# A Minibinder on a Peptidyl-Prolyl Isomerase, Swap by Swap

The target is a peptidyl-prolyl cis-trans isomerase from Lachnospiraceae, possibly just one domain of it. Enzymes of this family speed the cis-trans flip of the peptide bond before proline. The binder is a small helical protein of 69 residues.

Target sequence: MNQKPIIEITVNENAVIHFELWPEITPIACASVMRLAEKRIFDGRAIERLEPGFVLQPLFFDGVDPQIDIMIKPEFKTNPENAKITFHRGIVAMAGDPENSSGSQYYITLAASERLNGNFTVIGKVIDGWDEIERLEHVEVEEAIEPQSGFVYHRPVKTEMITKVRLIK

Starting binder sequence: MEAYEEFLENKDSMTLVERFDAVLDVREELYELGATSEELAKFVYSFMDVKDVENLYEEIMERIKENNQ

Predicted complex (target, then binder):
Amino acid sequence: MNQKPIIEITVNENAVIHFELWPEITPIACASVMRLAEKRIFDGRAIERLEPGFVLQPLFFDGVDPQIDIMIKPEFKTNPENAKITFHRGIVAMAGDPENSSGSQYYITLAASERLNGNFTVIGKVIDGWDEIERLEHVEVEEAIEPQSGFVYHRPVKTEMITKVRLIK
Amino acid sequence: MEAYEEFLENKDSMTLVERFDAVLDVREELYELGATSEELAKFVYSFMDVKDVENLYEEIMERIKENNQ
């Protein structure tokens, strides 16, 4: 009887990635992502961080934008079903630190990553669009420095746009 | 104030997810009224307990009122 919500991400003109959400084990972060998608908050944003062999993180900078600056208690700390999920390629999870989980900054793993296990809130997994994920992982990236923290990250050299994010089911 | 009034009317009958959504609506109103980023983050965190939401809302509004004097 459980129907899993599905998010469709359109990259550039018409390439799509689908991921399913697991609100039964991660109700708050999933609600946040679905709300932001319905409000079109994710639309028209360049992919800000891309780490080949690690993660694809479309929304990396939140600054003081109140629409995306949402912090919630990490659900992996309050729900064992979330905490036990192993991070293999195609897991969708929320960025954060040990005390805070973002309600907006989702990422998709590009490889198994043992150091993520039990340390980030999982919201679901990729179910379609693997050719586009493969393409994105192989685009040229450049090293950049986040100006406020000094954090070294990578980003696409040529802009890759998340043109639409939609809750389709 | 419309989102907060609606929160108060429904606070005893909301599921946790519904309360989170309501708190985010109130957050948008608090931002427009001049709440700081720190106050907004703490306010969203409070959604787990209705009394915490009410107490923080009142604290934030009291500070905003004092700053507008």
């Amino acid at each position: 009887m459980n129907q899993k919500p599905i998010i469709e991400i359109t990259v550039n003109e018409n390439a799509v990635i689908h991921f399913e959400l697991w609100p039964e084990i991660t109700p708050i972060a999933c609600a946040s992502v679905m709300r932001l998608a319905e409000k079109r908050i994710f639309d028209g944003r360049a992919i800000e961080r891309l780490e080949p062999g690690f993660v694809l993180q479309p929304l990396f900078f939140d600054g003081v934008d109140p629409q995306i600056d949402i912090m919630i208690k990490p659900e992996f700390k309050t729900n064992p079903e979330n905490a036990k999920i192993t991070f293999h390629r195609g897991i969708v999870a929320m960025a954060g630190d040990p005390e805070n989980s973002s309600g907006s900054q989702y990422y998709i793993t590009l490889a198994a990553s043992e150091r993520l296990n039990g340390n980030f809130t999982v919201i679901g997994k990729v179910i379609d669009g693997w050719d586009e994920i493969e393409r994105l992982e192989h685009v040229e990236v450049e090293e950049a420095i986040e100006p406020q923290s000094g954090f070294v990250y990578h980003r696409p050299v040529k802009t890759e746009m998340i043109t639409k994010v939609r809750l389709i089911k | 104030m419309e989102a907060y009034e609606e929160f108060l009317e429904n606070k005893d009958s909301m599921t946790l997810v519904e309360r989170f959504d309501a708190v985010l609506d109130v957050r948008e109103e608090l931002y427009e009224l001049g709440a700081t980023s720190e106050e907004l983050a703490k306010f969203v965190y409070s959604f787990m307990d209705v009394k915490d939401v009410e107490n923080l809302y009142e604290e934030i509004m009291e500070r905003i009122k004092e700053n507008n004097q």

No one has measured any of this binding: the structures and the outcomes alike are computed.

Start with how the binder sits. Its second helix supplies most of the interface. L16, V17 and F20 rest against a target helix, touching P27, I28 and S32, and F20 also reaches the target's I72. Further along, L24 lies against the target's R35 and I70. Around R35 the binder gathers three acids, D21, D25 and E28, each forming a salt bridge with it. R27 hydrogen-bonds to the target's backbone at P66 and D69, and Y31 rests on P66.

The third helix adds two aromatics. F47 touches the target's I28. Y45 covers M71, I72 and K73, and its side chain hydrogen-bonds to N100 and to the backbone of I72 and E99.

Each trial below alters the running best, meaning the best design found up to that point. Before reading each outcome, look at the swap and make your own guess.

## Trial 1: D21→N and E28→D

When you put D21→N and E28→D into the binder, predicted affinity for the target rises. Both swaps are carried forward.

D21 gave the target's R35 a salt bridge and a backbone hydrogen bond. N21 has no charge and only grazes A31 and R35. At position 28, the shorter acid keeps the salt bridge with R35 and adds one with the target's K39. R27 loses its hydrogen bond to the backbone of D69. Perhaps R35 can spare one acid while D25 and D28 remain, but the two swaps came together, so neither can claim the gain.

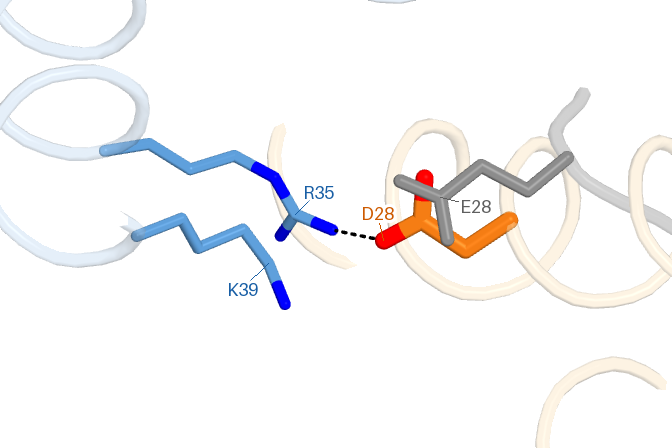
E28→D beside the target's R35 and K39, with the old side chain in gray, the new one in orange and the target's residues in blue. Dashes in these pictures mark polar contacts in a single prediction; the text counts only contacts that most of the models share.

## Trial 2: L24→M

For the L24→M variant, the predicted strength of binding grows. M24 joins the running best.

In the running best, L24 rests on the target's R35, and its backbone hydrogen-bonds to that same residue. M24 keeps both contacts and also touches I70. Methionine is longer and more flexible than leucine while still being nonpolar, which may help it cover R35 and I70 together. This was a single swap, so the predicted gain belongs to it.

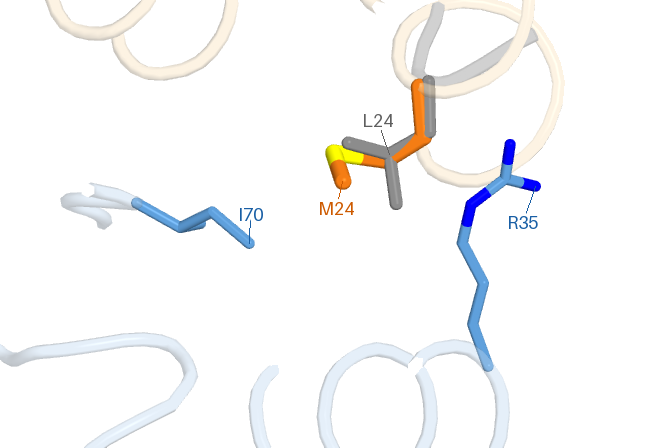
L24→M, shown with the target's R35 and I70.

## Trial 3: A41→I and Y45→M

Checked in silico, A41→I plus Y45→M looks like a wash. The running best stays as it was, with A41 and Y45.

A41, on the third helix, is a small side chain that scarcely meets the target's D69 and M71. I41 is large enough to rest on both. Y45 loses more: it covered M71, I72 and K73 and hydrogen-bonded to the backbone of E99, whereas M45 touches only M71. A gain at one position may be paying for a loss at the other, though this pair alone cannot prove it.

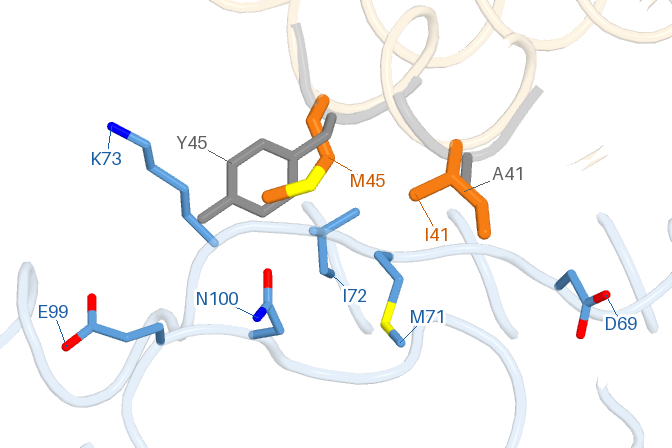
Y45→M and A41→I, shown with the target's D69, M71, I72, K73, E99 and N100.

## Trial 4: Y45→M

For binding to the target, Y45→M on its own is predicted to be harmful. Y45 stays.

The contacts change at this position just as they did in the previous trial: M45 keeps M71 but gives up I72, K73 and the hydrogen bond to the backbone of E99. Methionine has neither an aromatic ring nor a hydroxyl, so it probably cannot replace what tyrosine does here. Now compare the two trials. The same loss was hidden when I41 was present, which suggests that I41 helps.

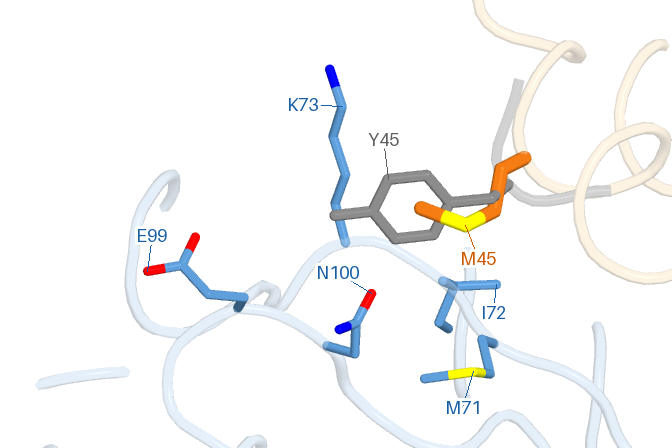
Y45→M, shown with the target's M71, I72, K73, E99 and N100.

## Trial 5: M24→D

When you put M24→D into the binder, predicted affinity for the target falls sharply. M24 stays.

This one is instructive, because D24 does form salt bridges, with both R35 and K39 of the target. In exchange, the contact with I70 and the backbone hydrogen bond to R35 disappear, and D28 loses its own salt bridge with R35. R27 also ends up near K39, positive beside positive. The likely lesson is that another acid here mostly takes over a job already being done, while the nonpolar contact goes unreplaced.

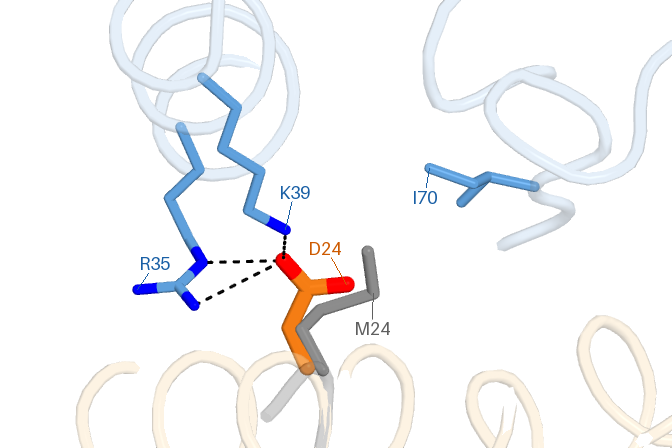
M24→D, shown with the target's R35, K39 and I70.

## Trial 6: M24→Q and D28→E

For the M24→Q, D28→E variant, the predicted strength of binding shrinks by a large margin. Neither swap is kept.

Q24 still rests on R35 but loses I70 and the backbone hydrogen bond to R35. E28, meanwhile, has salt bridges with both R35 and K39, so its charge pairing looks intact. Glutamine is close to methionine in length but polar, and a polar group is probably a poor match for I70. That points towards position 24, although the pairing leaves the blame unproven.

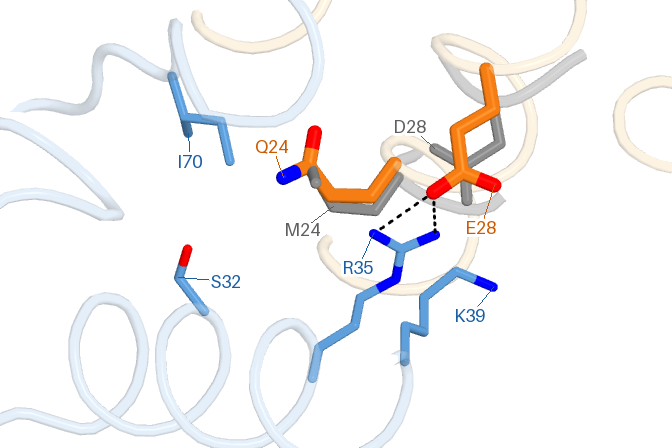
M24→Q and D28→E, shown with the target's S32, R35, K39 and I70.

## Trial 7: F20→Y and N21→F

Checked in silico, F20→Y with N21→F looks like a binder downgrade. F20 and N21 remain.

On contacts alone, you might have guessed otherwise. Y20 keeps everything F20 touched, namely I28, A31, S32 and I72, and adds a hydrogen bond to the target's S32. F21 rests on A31 and R35, which N21 hardly reached. Even Y45 gains a hydrogen bond to N100. The contacts don't explain the predicted loss, and nothing here separates the two swaps.

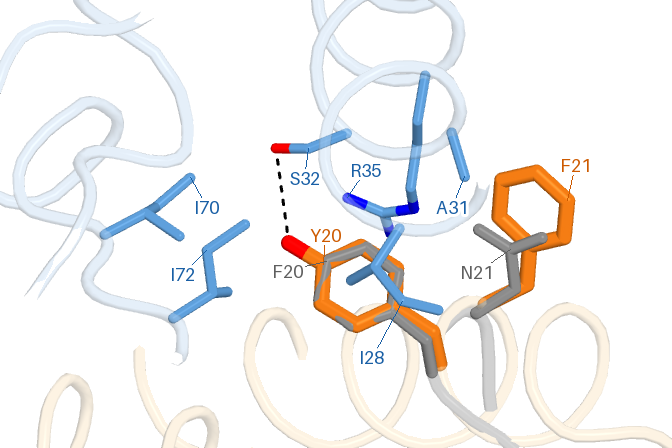
F20→Y and N21→F, shown with the target's I28, A31, S32, R35, I70 and I72.

## Trial 8: F20→L and R27→Q

For binding to the target, F20→L together with R27→Q is predicted to be very harmful. Both original residues stay.

F20 was touching I28, A31, S32 and I72, and R27 was hydrogen-bonding to the backbone of P66. The model cannot place this variant reliably on the target, so there are no new contacts to read. Leucine is nonpolar but lacks the aromatic ring, and glutamine lacks arginine's charge and reach. Either loss could matter, and the trial does not say which does.

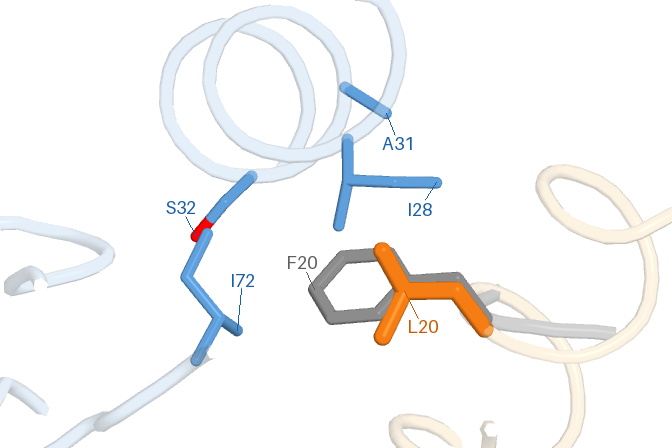
F20→L laid onto the earlier design's pose, shown with the target's I28, A31, S32 and I72.

## Trial 9: N55→K

When you put N55→K into the binder, predicted affinity for the target holds. The running best keeps N55.

Position 55 is on the fourth helix, and neither asparagine nor lysine makes a lasting contact with the target. A new positive charge away from the interface would be expected to matter little, and that fits.

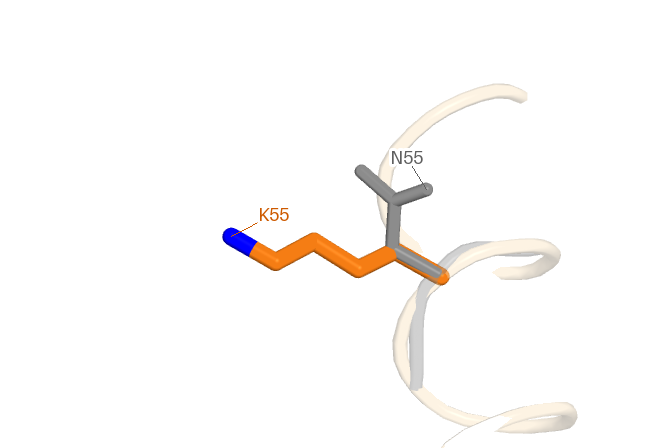
N55→K, with no target residue close enough to be drawn.

## Trial 10: Y31→L

For the Y31→L variant, the predicted strength of binding persists. Y31 stays in the running best.

Both side chains rest on the target's P66, and with L31 in place R27 regains a hydrogen bond to the backbone of D69. Apparently P66 needs a nonpolar surface against it more than it needs an aromatic ring.

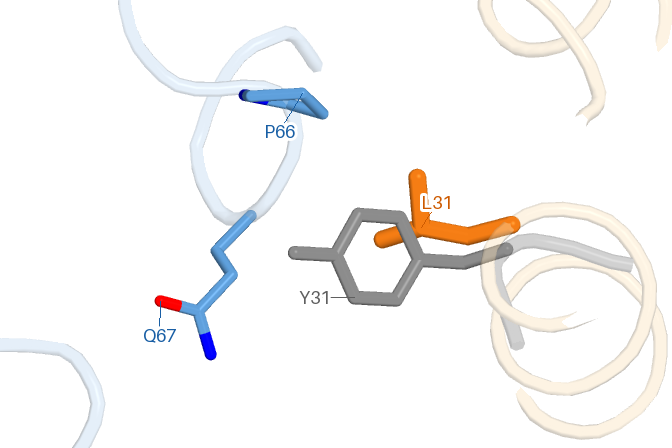
Y31→L, shown with the target's P66 and Q67.

## Trial 11: L16→V and F20→Q

Checked in silico, L16→V plus F20→Q looks like a severe binder downgrade. Both swaps are dropped.

L16 and F20 both rest on the target's I28, and F20 also covers A31, S32 and I72. With the swaps in, the modelled complex is too uncertain to read contacts from. Valine is only a little smaller than leucine, while glutamine puts a polar group where a large aromatic had been. The second change looks more drastic, but the trial does not isolate it.

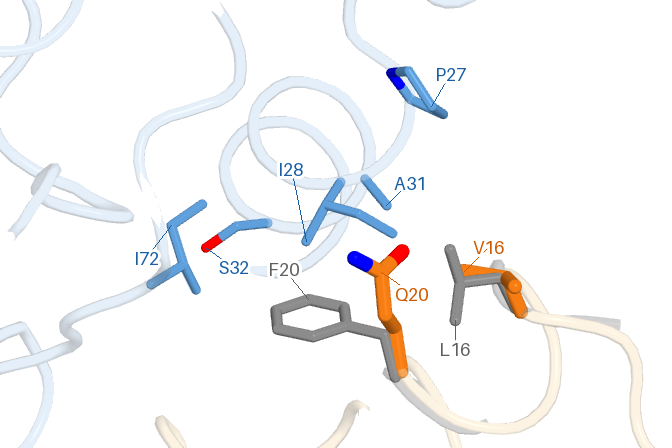
F20→Q and L16→V laid onto the earlier design's pose, shown with the target's P27, I28, A31, S32 and I72.

## Trial 12: Y31→M and A41→I

For binding to the target, Y31→M with A41→I is predicted to be beneficial. Both swaps are carried forward.

M31 keeps P66 and extends to Q67. I41 rests on D69 and M71, which A41 scarcely met. Nearby, R27 gains a hydrogen bond to the backbone of Q67, and Y45 gains one to N100. Two larger nonpolar contacts probably help, and I41 already looked useful when it accompanied Y45→M. M31 has not been tried alone, so its share is unknown.

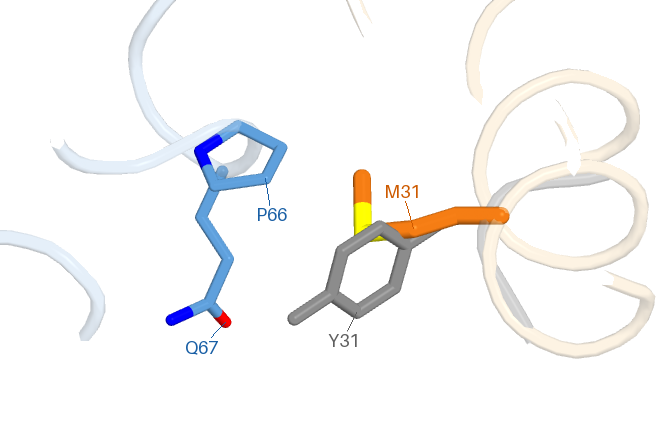
Y31→M, shown with the target's P66 and Q67.

## Trial 13: M24→Y and Y45→E

When you put M24→Y and Y45→E into the binder, predicted affinity for the target drops steeply. M24 and Y45 stay.

The swaps strike two busy positions: M24 at R35 and I70, and Y45 at M71, I72, K73, E99 and N100. No dependable pose comes back, so the new contacts are unknown. At 45, an acid loses the aromatic ring and brings negative charge near the target's E99, a plausible problem. Tyrosine at 24 may be at fault too.

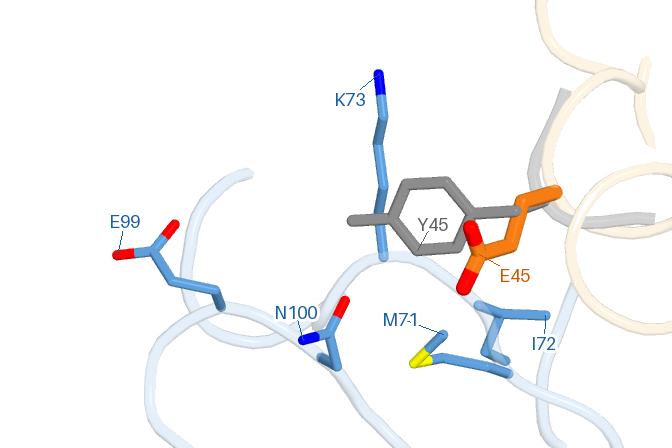
Y45→E laid onto the earlier design's pose, shown with the target's M71, I72, K73, E99 and N100.

## Trial 14: K42→A and N67→A

For the K42→A, N67→A variant, the predicted strength of binding persists. Neither swap is adopted.

Neither position has a lasting contact with the target before or after. Elsewhere, Y45 picks up contact with N100 and F20 loses I72, small shifts with no clear net effect. Trimming side chains that don't touch the target seems to cost little here.

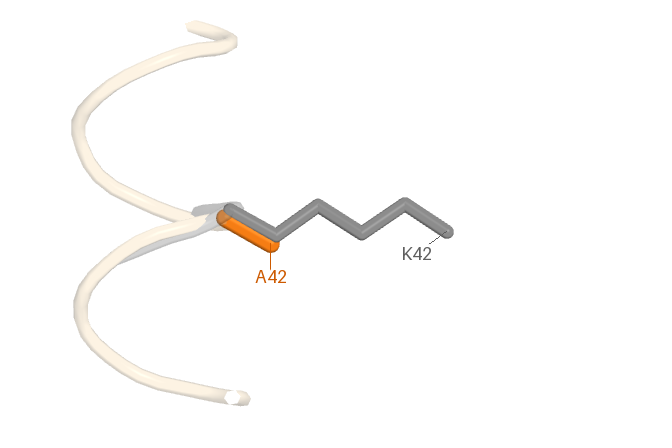
K42→A, with no target residue close enough to be drawn.

## Trial 15: V17→F and Y45→F

Checked in silico, V17→F plus Y45→F looks like a major binder downgrade. V17 and Y45 stay.

F45 still covers M71, I72 and K73, but without a hydroxyl it loses the hydrogen bonds to N100 and to the backbone of E99. F17 leaves P27 and touches A31 and M34 instead. R27 and M31 both lose their contacts with Q67. The missing hydroxyl and the bulkier residue 17 are both reasonable suspects, and they cannot be separated.

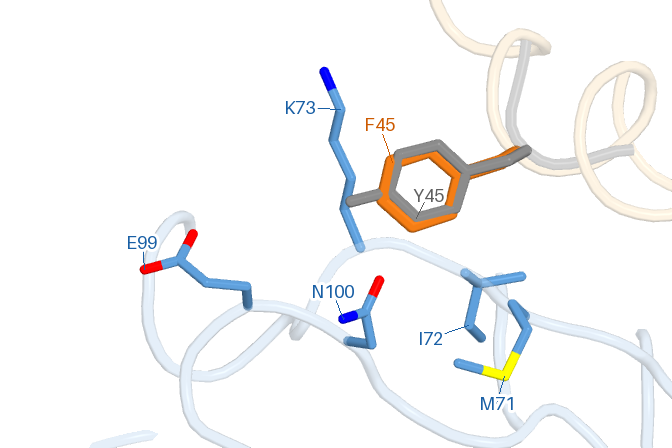
Y45→F, shown with the target's M71, I72, K73, E99 and N100.

## Trial 16: M14→L and E39→Q

For binding to the target, M14→L with E39→Q is predicted to be inconsequential. The running best is unchanged.

M14 sits in a loop and E39 on the third helix, and neither touches the target steadily in either form. F20 loses I72, yet the predicted outcome does not move.

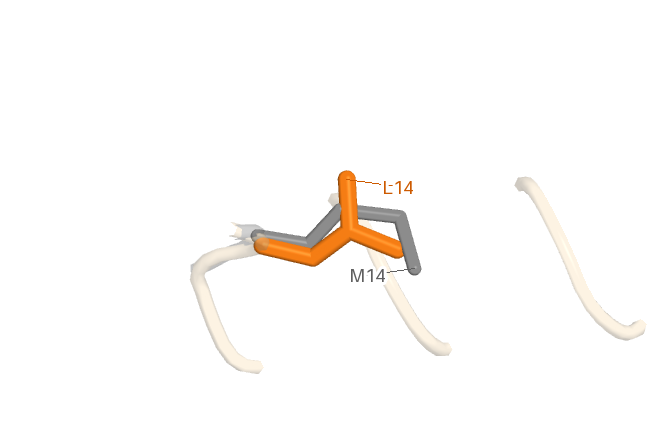
M14→L, with no target residue close enough to be drawn.

## The final design

The overall best is the design from Trial 12, which carries D21→N, E28→D, L24→M, Y31→M and A41→I. It is predicted to bind far more strongly than the starting design.

Final binder sequence: MEAYEEFLENKDSMTLVERFNAVMDVRDELMELGATSEELIKFVYSFMDVKDVENLYEEIMERIKENNQ

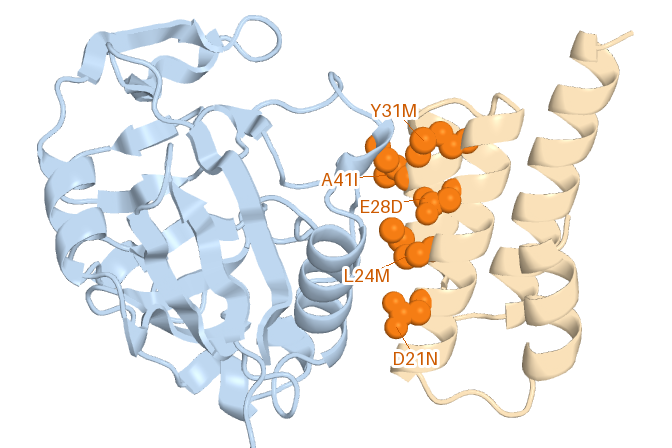
The whole final complex, with the target in pale blue, the binder in pale orange and the side chains that differ from the start as orange spheres.

## What this target wants from a binder

The predictions favor a nonpolar second helix with a few well-placed charges. At position 20, keep phenylalanine against I28, A31, S32 and I72; every variant there fared worse, though always with a second swap. At 24, choose a flexible nonpolar residue: methionine beat leucine, and aspartate alone was far worse. Glutamine and tyrosine also failed there, each in company.

Position 45 wants tyrosine, for both its ring and its hydroxyl. Methionine alone was worse, and phenylalanine and glutamate each belonged to a much worse pair. At 41, isoleucine is favored for D69 and M71, and at 31 a nonpolar residue suits P66, with methionine also reaching Q67.

For the target's R35, D25 and D28 appear to be enough acid, so avoid paying for more with nonpolar contact. Keep R27 for the backbone near P66, and L16 and V17 for I28 and P27, more tentatively, since these three were only changed alongside other residues. Swaps at positions that don't touch the target made little predicted difference.